Nanobody substitutions against a Novosphingobium DUF2141 protein

The site on this DUF2141 domain-containing protein mixes acidic side chains with small hydrophobic ones, on strands bordered by loops. A binder has to cover the nonpolar surface while compensating any polar groups it strips of water.

Target: MHRLAALLLTPLLLGAASPGKPVVVAVSGIGAAKGIVHVDICPAKQFTREDCPWAAEAVAHAGTTTVTVPDVPPGRYAAQAYWDANGNGKADRNFIGMPLELVGFSNDVQVKLSRPKFAAAAFDHGTAPTRITFAVRKIP

Starting nanobody: QVQLVESGGGLVRTGGSLRLSCAASGSIGSNNLMKWYRQAPGLQREWIATILSNGDVAYASSVEGRFTGSRENEETVYLYLNNLEPEDTAVYYCEVVLLNRRVSYWGQGTQVTVSS

Predicted structure:
């Protein structure tokens, strides 16, 4: 009596990535209707770097400029923003690697002598649009 | 790999107008911005306008009121140059920034020459 052991091949399910939802960022501290406001949405490893995976820009409006960063998957992030008033798309950096332009971070974390900490700036983004507000300000 | 082509440059008299075009090869997606620069002989490259994905435009102070940017679609933008002066003589460059991929590409430039 031969017993054939049936090998059950479990199919590998290729999971579809969940569609991302926007992170809507109200950036305050914009001194004039000139230039561009840039926002990055950053995981912990990329926070304060130039390689954050999600970004958007908006034409600057005096006071508050809203920047909508599309298609951000659920996760824990920090946001960083700068106001590029002359529109050149580049920022000189200070001794800690931060732009010399007006900059801001989620939860209004302020820069002193070191890079802002991810944990202080972090927010959760789920399956619905997230709305956050913070100011740009000059780095000391 | 994206290729940008600028066109529409040429020789024009003072006070004249030109329309520059910048077109990307193939589909580049909607989350992009296209920037215009110029470089006059002996000078550094100067940013002049940024055209966002929604068609909003930011201008450098040096050209505001005389130059107008517009977006036709995800791959194509224009720059209208009006009331041209000899000081506007430069090679005009387009840059596309693909925000989702964190890369940019440059065109080869189109010459604008404004005669007195």
């Amino acid at each position: 009596m031969h017993r054939l052991a049936a090998l059950l091949l479990t199919p590998l399910l290729l999971g579809a990535a969940s569609p991302g939802k926007p992170v809507v960022v109200a950036v305050s501290g914009i001194g004039a209707a000139k230039g561009i406001v840039h926002v990055d949405i950053c995981p912990a490893k990329q926070f304060t770097r130039e390689d954050c995976p999600w970004a958007a820009e908006a034409v600057a409006h005096a006071g508050t400029t809203t920047v909508t960063v599309p298609d951000v998957p659920p996760g824990r992030y920090a946001a960083q923003a700068y106001w590029d008033a002359n529109g050149n798309g580049k920022a000189d950096r200070n001794f800690i690697g931060m732009p010399l332009e007006l900059v801001g971070f989620s939860n209004d974390v302020q820069v002193k002598l070191s890079r802002p900490k991810f944990a202080a700036a972090a927010f959760d983004h789920g399956t619905a649009p997230t709305r956050i507000t913070f100011a740009v300000r000059k780095i000391p | 790999q994206v290729q940008l082509v600028e066109s529409g440059g040429g020789l024009v008299r003072t006070g004249g107008s030109l329309r520059l075009s910048c077109a990307a090869s193939g589909s580049i997606g909607s989350n992009n911005l296209m920037k215009w620069y110029r470089q006059a002989p002996g000078l550094q490259r100067e940013w002049i306008a940024t055209i966002l994905s929604n068609g909003d435009v930011a201008y450098a102070s040096s050209v505001e009121g005389r130059f107008t940017g517009s977006r036709e679609n995800e791959e194509t933008v224009y720059l209208y140059l009006n009331n041209l002066e000899p000081e506007d003589t430069a090679v005009y460059y387009c840059e596309v920034v693909l925000l989702n991929r964190r890369v940019s590409y440059w065109g080869q430039g189109t010459q604008v020459t404004v005669s007195s």

All structures and binding outcomes here were computed, not measured. Numbering is sequential along each chain and follows no antibody scheme.

At the start, the binder's CDR1 met target A55 and E57, CDR2 covered the patch around target I36 and V59, and CDR3 reached target D40. Framework W47 lay against target N86 and G87. Each round modified the baseline, the best design so far.

Round 1. Per the model, L33F/L52R sharply lowered affinity. Binder L33 had rested on target E57, and L52 on target E57, A58 and V59. Both replacements were bulkier and may have crowded that strand, but no reliable pose emerged to show it.

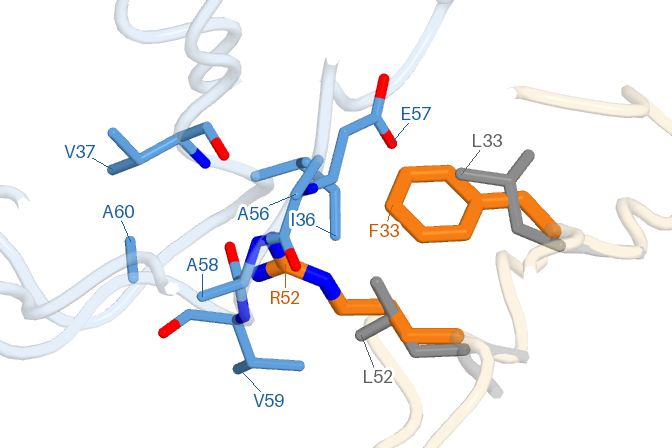
L33F/L52R laid onto the baseline pose near target E57, A58 and V59, with old side chains gray, new ones orange and target residues blue. In every panel, a dashed line is a polar contact in that particular model; the discussion ignores those that don't recur across predictions.

Round 2. Introduced into the baseline, L52K/L99M produced a large predicted loss in binding. The leucines had covered target E57 to V59 and target A55, respectively, and the variant could not be placed confidently. Lysine may have put charge on a mostly nonpolar patch, though methionine could also have contributed.

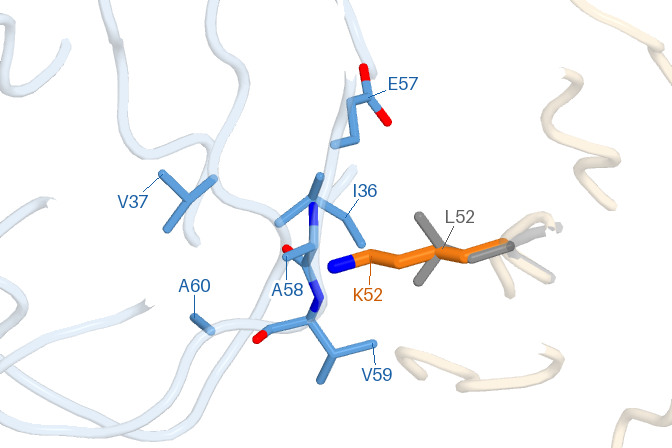
L52K overlaid on the baseline pose beside target I36, E57 and V59.

Round 3. The computed outcome of L52Y/R102V was a large loss. Binder R102 had formed a salt bridge with target D40 and hydrogen bonds to the backbone of target E50 and C52. Valine's side chain can do neither, and tyrosine may have fitted the L52 site poorly. The pose was uncertain.

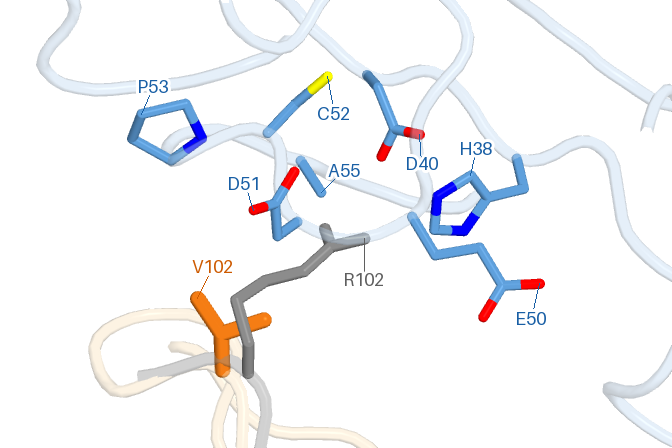
R102V on the baseline pose near target D40, E50 and C52.

Round 4. With A58N/N100S, predicted affinity fell steeply. Binder A58 had sat against target G35 and I36, while N100 only grazed target P53. A polar amide may have suited the isoleucine's surroundings badly, but there was no dependable pose to check.

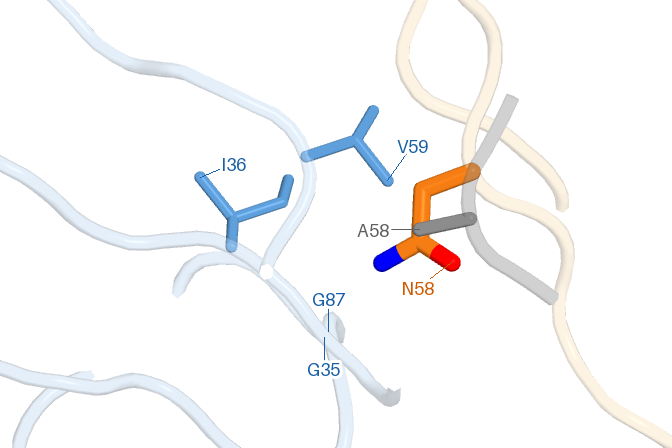
A58N beside target G35, I36, V59 and G87.

Round 5. According to the model, L99S/R102G lowered affinity. It removed the binder side chains that had covered target A55 and paired with target D40, and no convincing pose remained. Both replacements were probably too small to maintain those contacts.

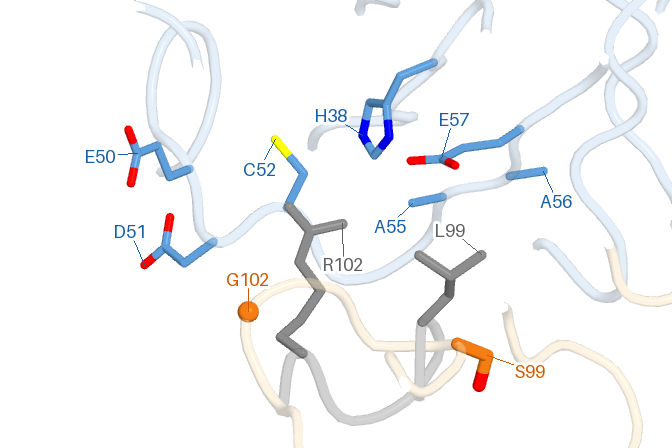
L99S/R102G superimposed on the baseline pose near target E50, C52 and A55.

Round 6. D56N/R102E produced a large loss in modelled binding. Binder D56 had leaned on target V59. Glutamate at 102 replaced the partner of target D40 with a like charge, near the equally acidic target E50 and D51. Repulsion was a plausible cause, although the pose was unresolved.

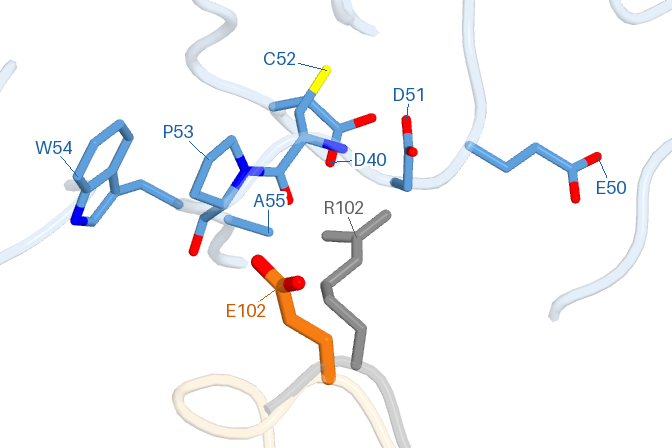
R102E on the baseline pose among target D40, E50 and D51.

Round 7. The predicted outcome of L33R/R102K was an improvement, and the pair entered the baseline. Binder R33 kept leucine's packing against target E57 and added a salt bridge to it. K102 retained the bridge to target D40 but lost arginine's backbone hydrogen bonds. Binder L52 also gained contact with target I36, and L99 with target E57. The added charge pair was a likely contributor, though it was not tested alone.

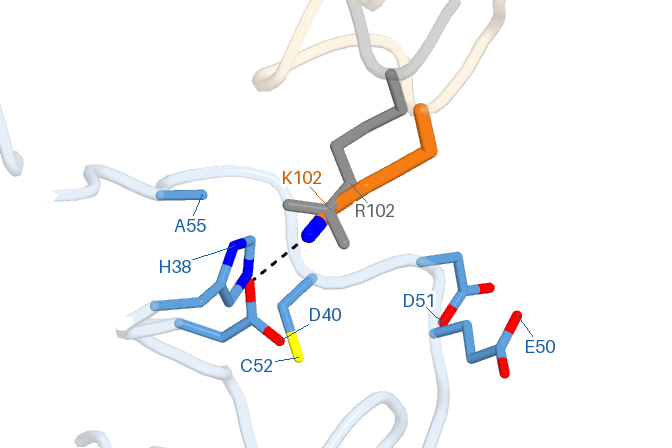
R102K with target D40, E50 and C52.

Round 8. Where R33L/N100S was made, expected affinity dropped. Binder L33 still lay against target E57, but without the salt bridge. S100 brushed only target P53, where asparagine had skimmed target C52 through A55. This supported a role for charge at 33 without isolating it.

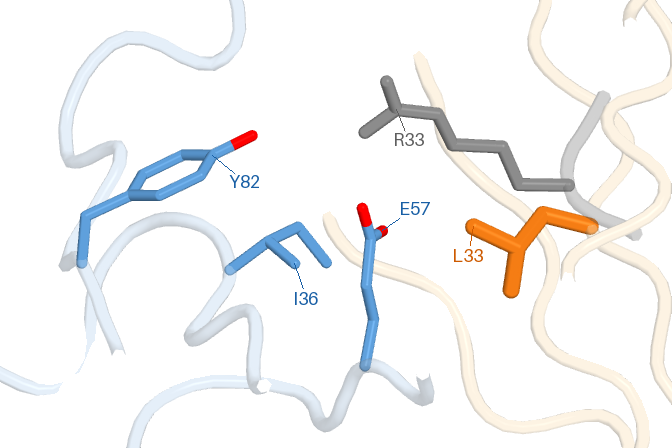
R33L near target I36, E57 and Y82.

Round 9. Per the model, T50I/L52R greatly weakened binding. In this baseline, binder T50 hydrogen-bonded to the backbone of target G87, and L52 covered target I36 and E57 to V59. The variant had no trustworthy pose. Losing the hydroxyl, adding charge to the hydrophobic contact, or both could have been responsible.

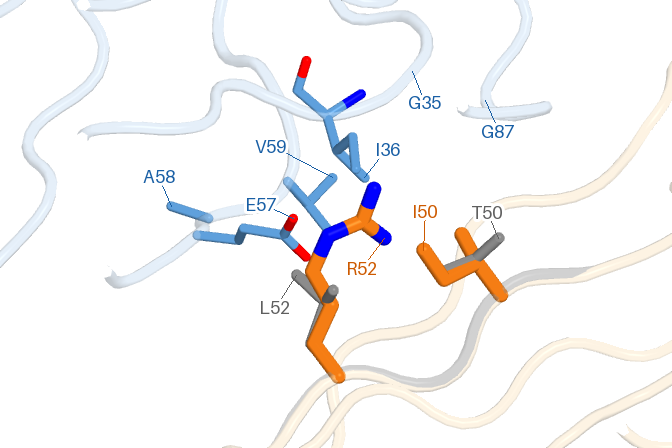
T50I/L52R laid over the baseline pose by target I36, V59 and G87.

Round 10. Introduced into the baseline, V57I/N100W produced a predicted loss in binding. Binder I57, like valine, scarcely reached target V59. W100 turned a glancing contact with target P53 into real packing, so the contacts did not explain the loss.

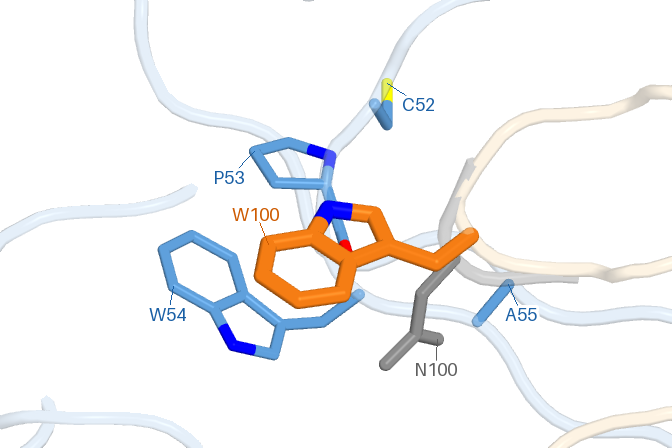
N100W alongside target C52, P53, W54 and A55.

Round 11. The outcome of D56F alone was a loss in computed affinity. The ring settled on target V59, which aspartate had only brushed in this baseline. However, binder L52 lost its contact with that valine, and W47 lost target N86. The new packing apparently came at the expense of existing contacts.

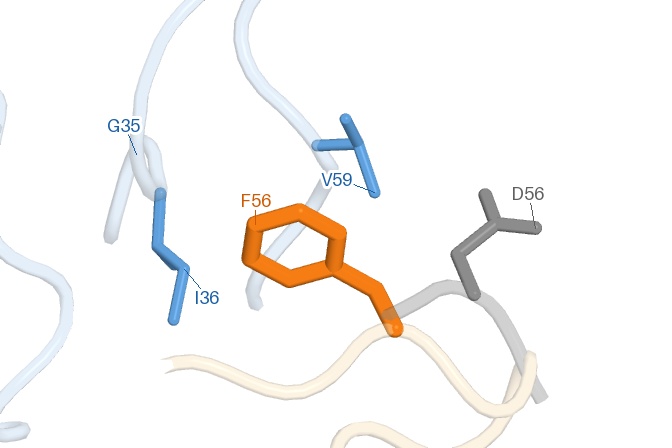
D56F near target G35, I36 and V59.

Round 12. With R33Y/V57I, modelled affinity fell sharply. Binder Y33 lay against target E57 without a salt bridge, and I57 remained peripheral. The pose shifted: binder N31 lost its hydrogen bond to the backbone of target A55, while L52 and L99 parted from target V59 and E57, respectively. The charge pair may have helped hold the binder in register.

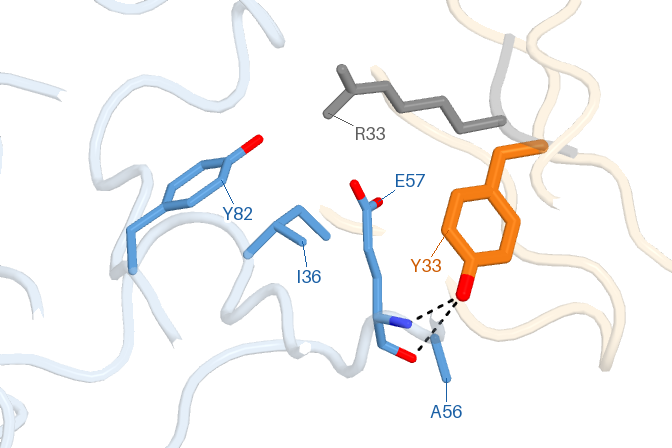
R33Y with target I36, A56 and E57.

Round 13. By the model's estimate, N31R/L99F lowered affinity greatly. Binder R31 made no persistent contact, whereas asparagine had bonded to the backbone of target A55. F99 rested on target A55 instead of E57. Binder A58 gained target V59, but L52 lost target I36. The missing hydrogen bond and the rearranged packing could both have mattered.

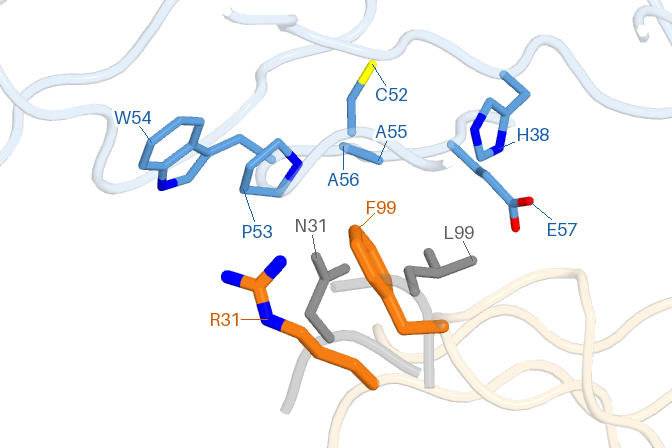
N31R/L99F near target W54, A55 and E57.

Round 14. K35Q/V57T produced a predicted gain in binding and was carried forward. Binder Q35 bonded to the backbone of target N88 as lysine had, and T57 stayed at the fringe of target V59. These unchanged contacts did not account for the gain, and neither substitution could be credited separately.

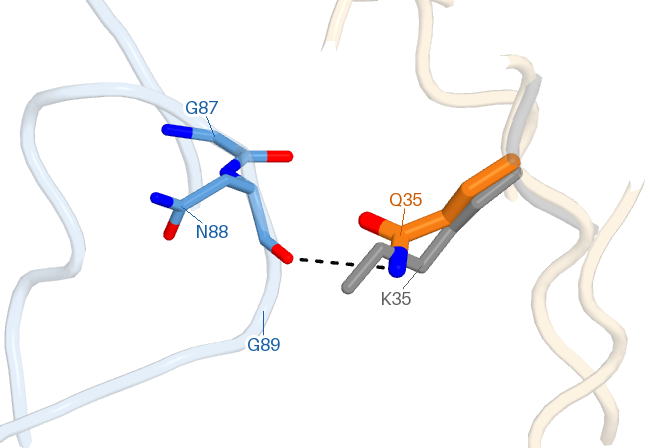
K35Q beside target G87, N88 and G89.

Round 15. The computed outcome of L99N was a large loss. Binder L99 had been covering target A56 and E57, whereas asparagine hydrogen-bonded to E57. Binder A58 gained packing against target I36, and K102 lost it against target E50. The new polar bond seemed a poor exchange for leucine's nonpolar surface.

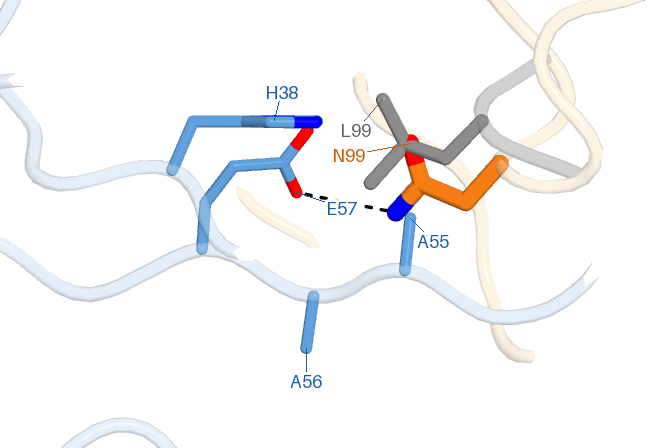
L99N with target A55, A56 and E57.

Round 16. Where R33E/K102Y was made, predicted affinity plunged. The binder gave up the cations that had paired with target E57 and D40, and could not be positioned reliably. Glutamate at 33 may also have repelled target E57.

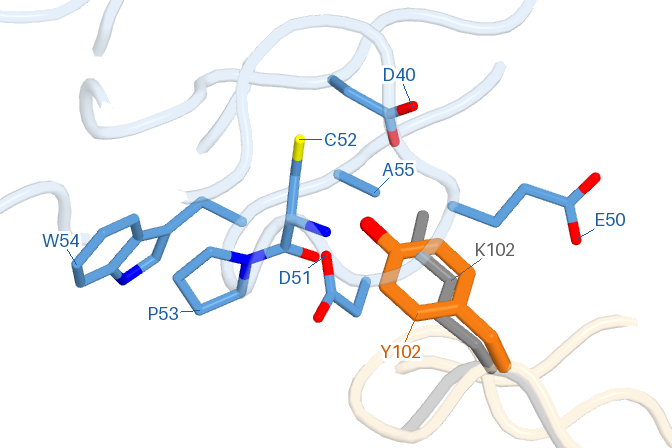
K102Y overlaid on the baseline pose near target D40, E50 and C52.

Round 17. Per the model, N31I/R33L severely reduced affinity. The binder's new aliphatic side chains could supply neither the hydrogen bond to target A55 nor the salt bridge to target E57. No credible pose was found, consistent with CDR1 losing its polar anchors.

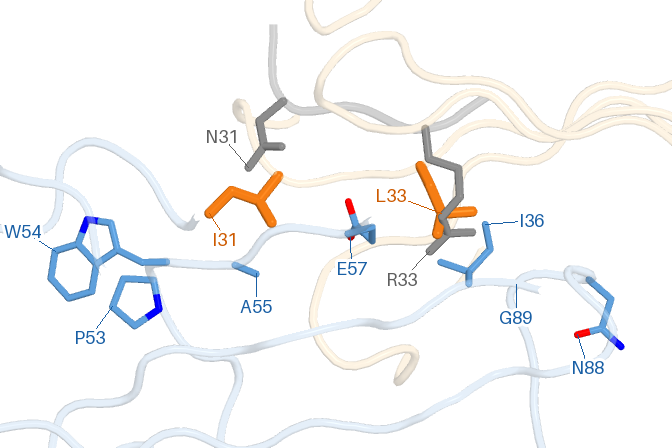
N31I/R33L near target I36, A55 and E57.

Round 18. Introduced alone, A58V produced a gain in predicted binding and was kept. The binder's alanine had made only marginal contact with target I36, whereas valine nestled against target I36, V59 and G87. Binder N100 and K102 also gained hydrogen bonds to the backbone of target A55 and C52, respectively. The branched side chain probably filled a gap and seated the binder better.

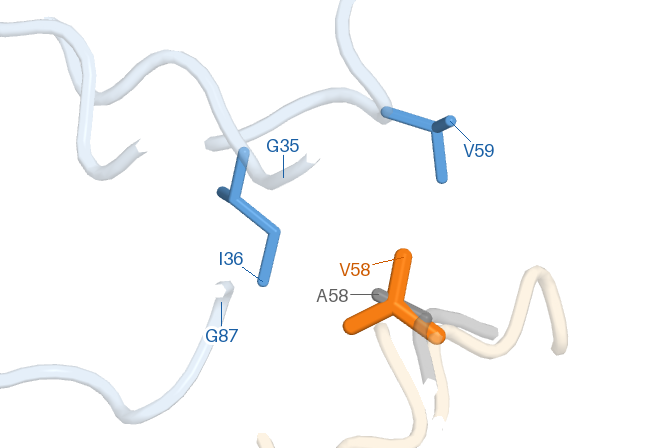
A58V among target G35, I36, V59 and G87.

The best design carried L33R/K35Q/V57T/A58V/R102K and was predicted to bind far better than the start, with a confidently modelled interface.

Final nanobody: QVQLVESGGGLVRTGGSLRLSCAASGSIGSNNRMQWYRQAPGLQREWIATILSNGDTVYASSVEGRFTGSRENEETVYLYLNNLEPEDTAVYYCEVVLLNRKVSYWGQGTQVTVSS

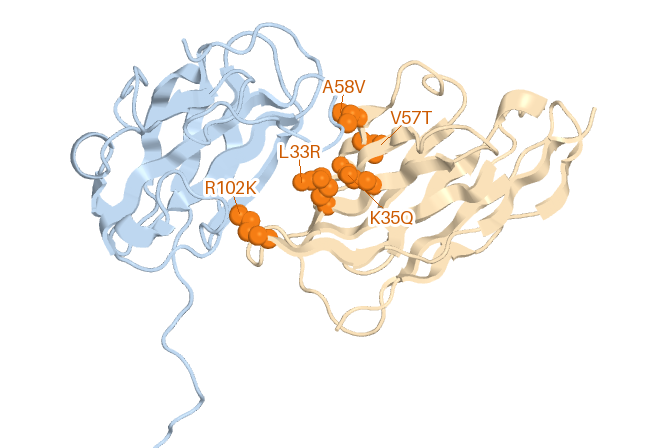
The final complex, with the target pale blue, the binder pale orange and side chains that differ from the start as orange spheres.

The predictions favored a binder that met this target's acids with positive charge: arginine at 33 for target E57, and lysine at 102 for target D40, which arginine also reached. They favored aliphatic packing alongside those pairs, with binder L52 and V58 over target I36 and V59, and L99 over target A56 and E57. Single substitutions supported the choices at 58 and 99, while the evidence at 33, 52 and 102 came from pairs.

In the favored design, neutral polar side chains engaged the target backbone, with binder N31 and N100 bonding to target A55 and T50 to target G87. Binder W47, never varied, covered the target loop from N86 to N88. Q35 and T57 were favored together, for unclear reasons.

The predictions argued against acidic or uncharged residues at binder 33 and 102, charged or aromatic replacements for L52, and small polar ones for L99. They also discouraged aromatic rings at binder 56 and 100, where variants gained local packing yet lost modelled affinity.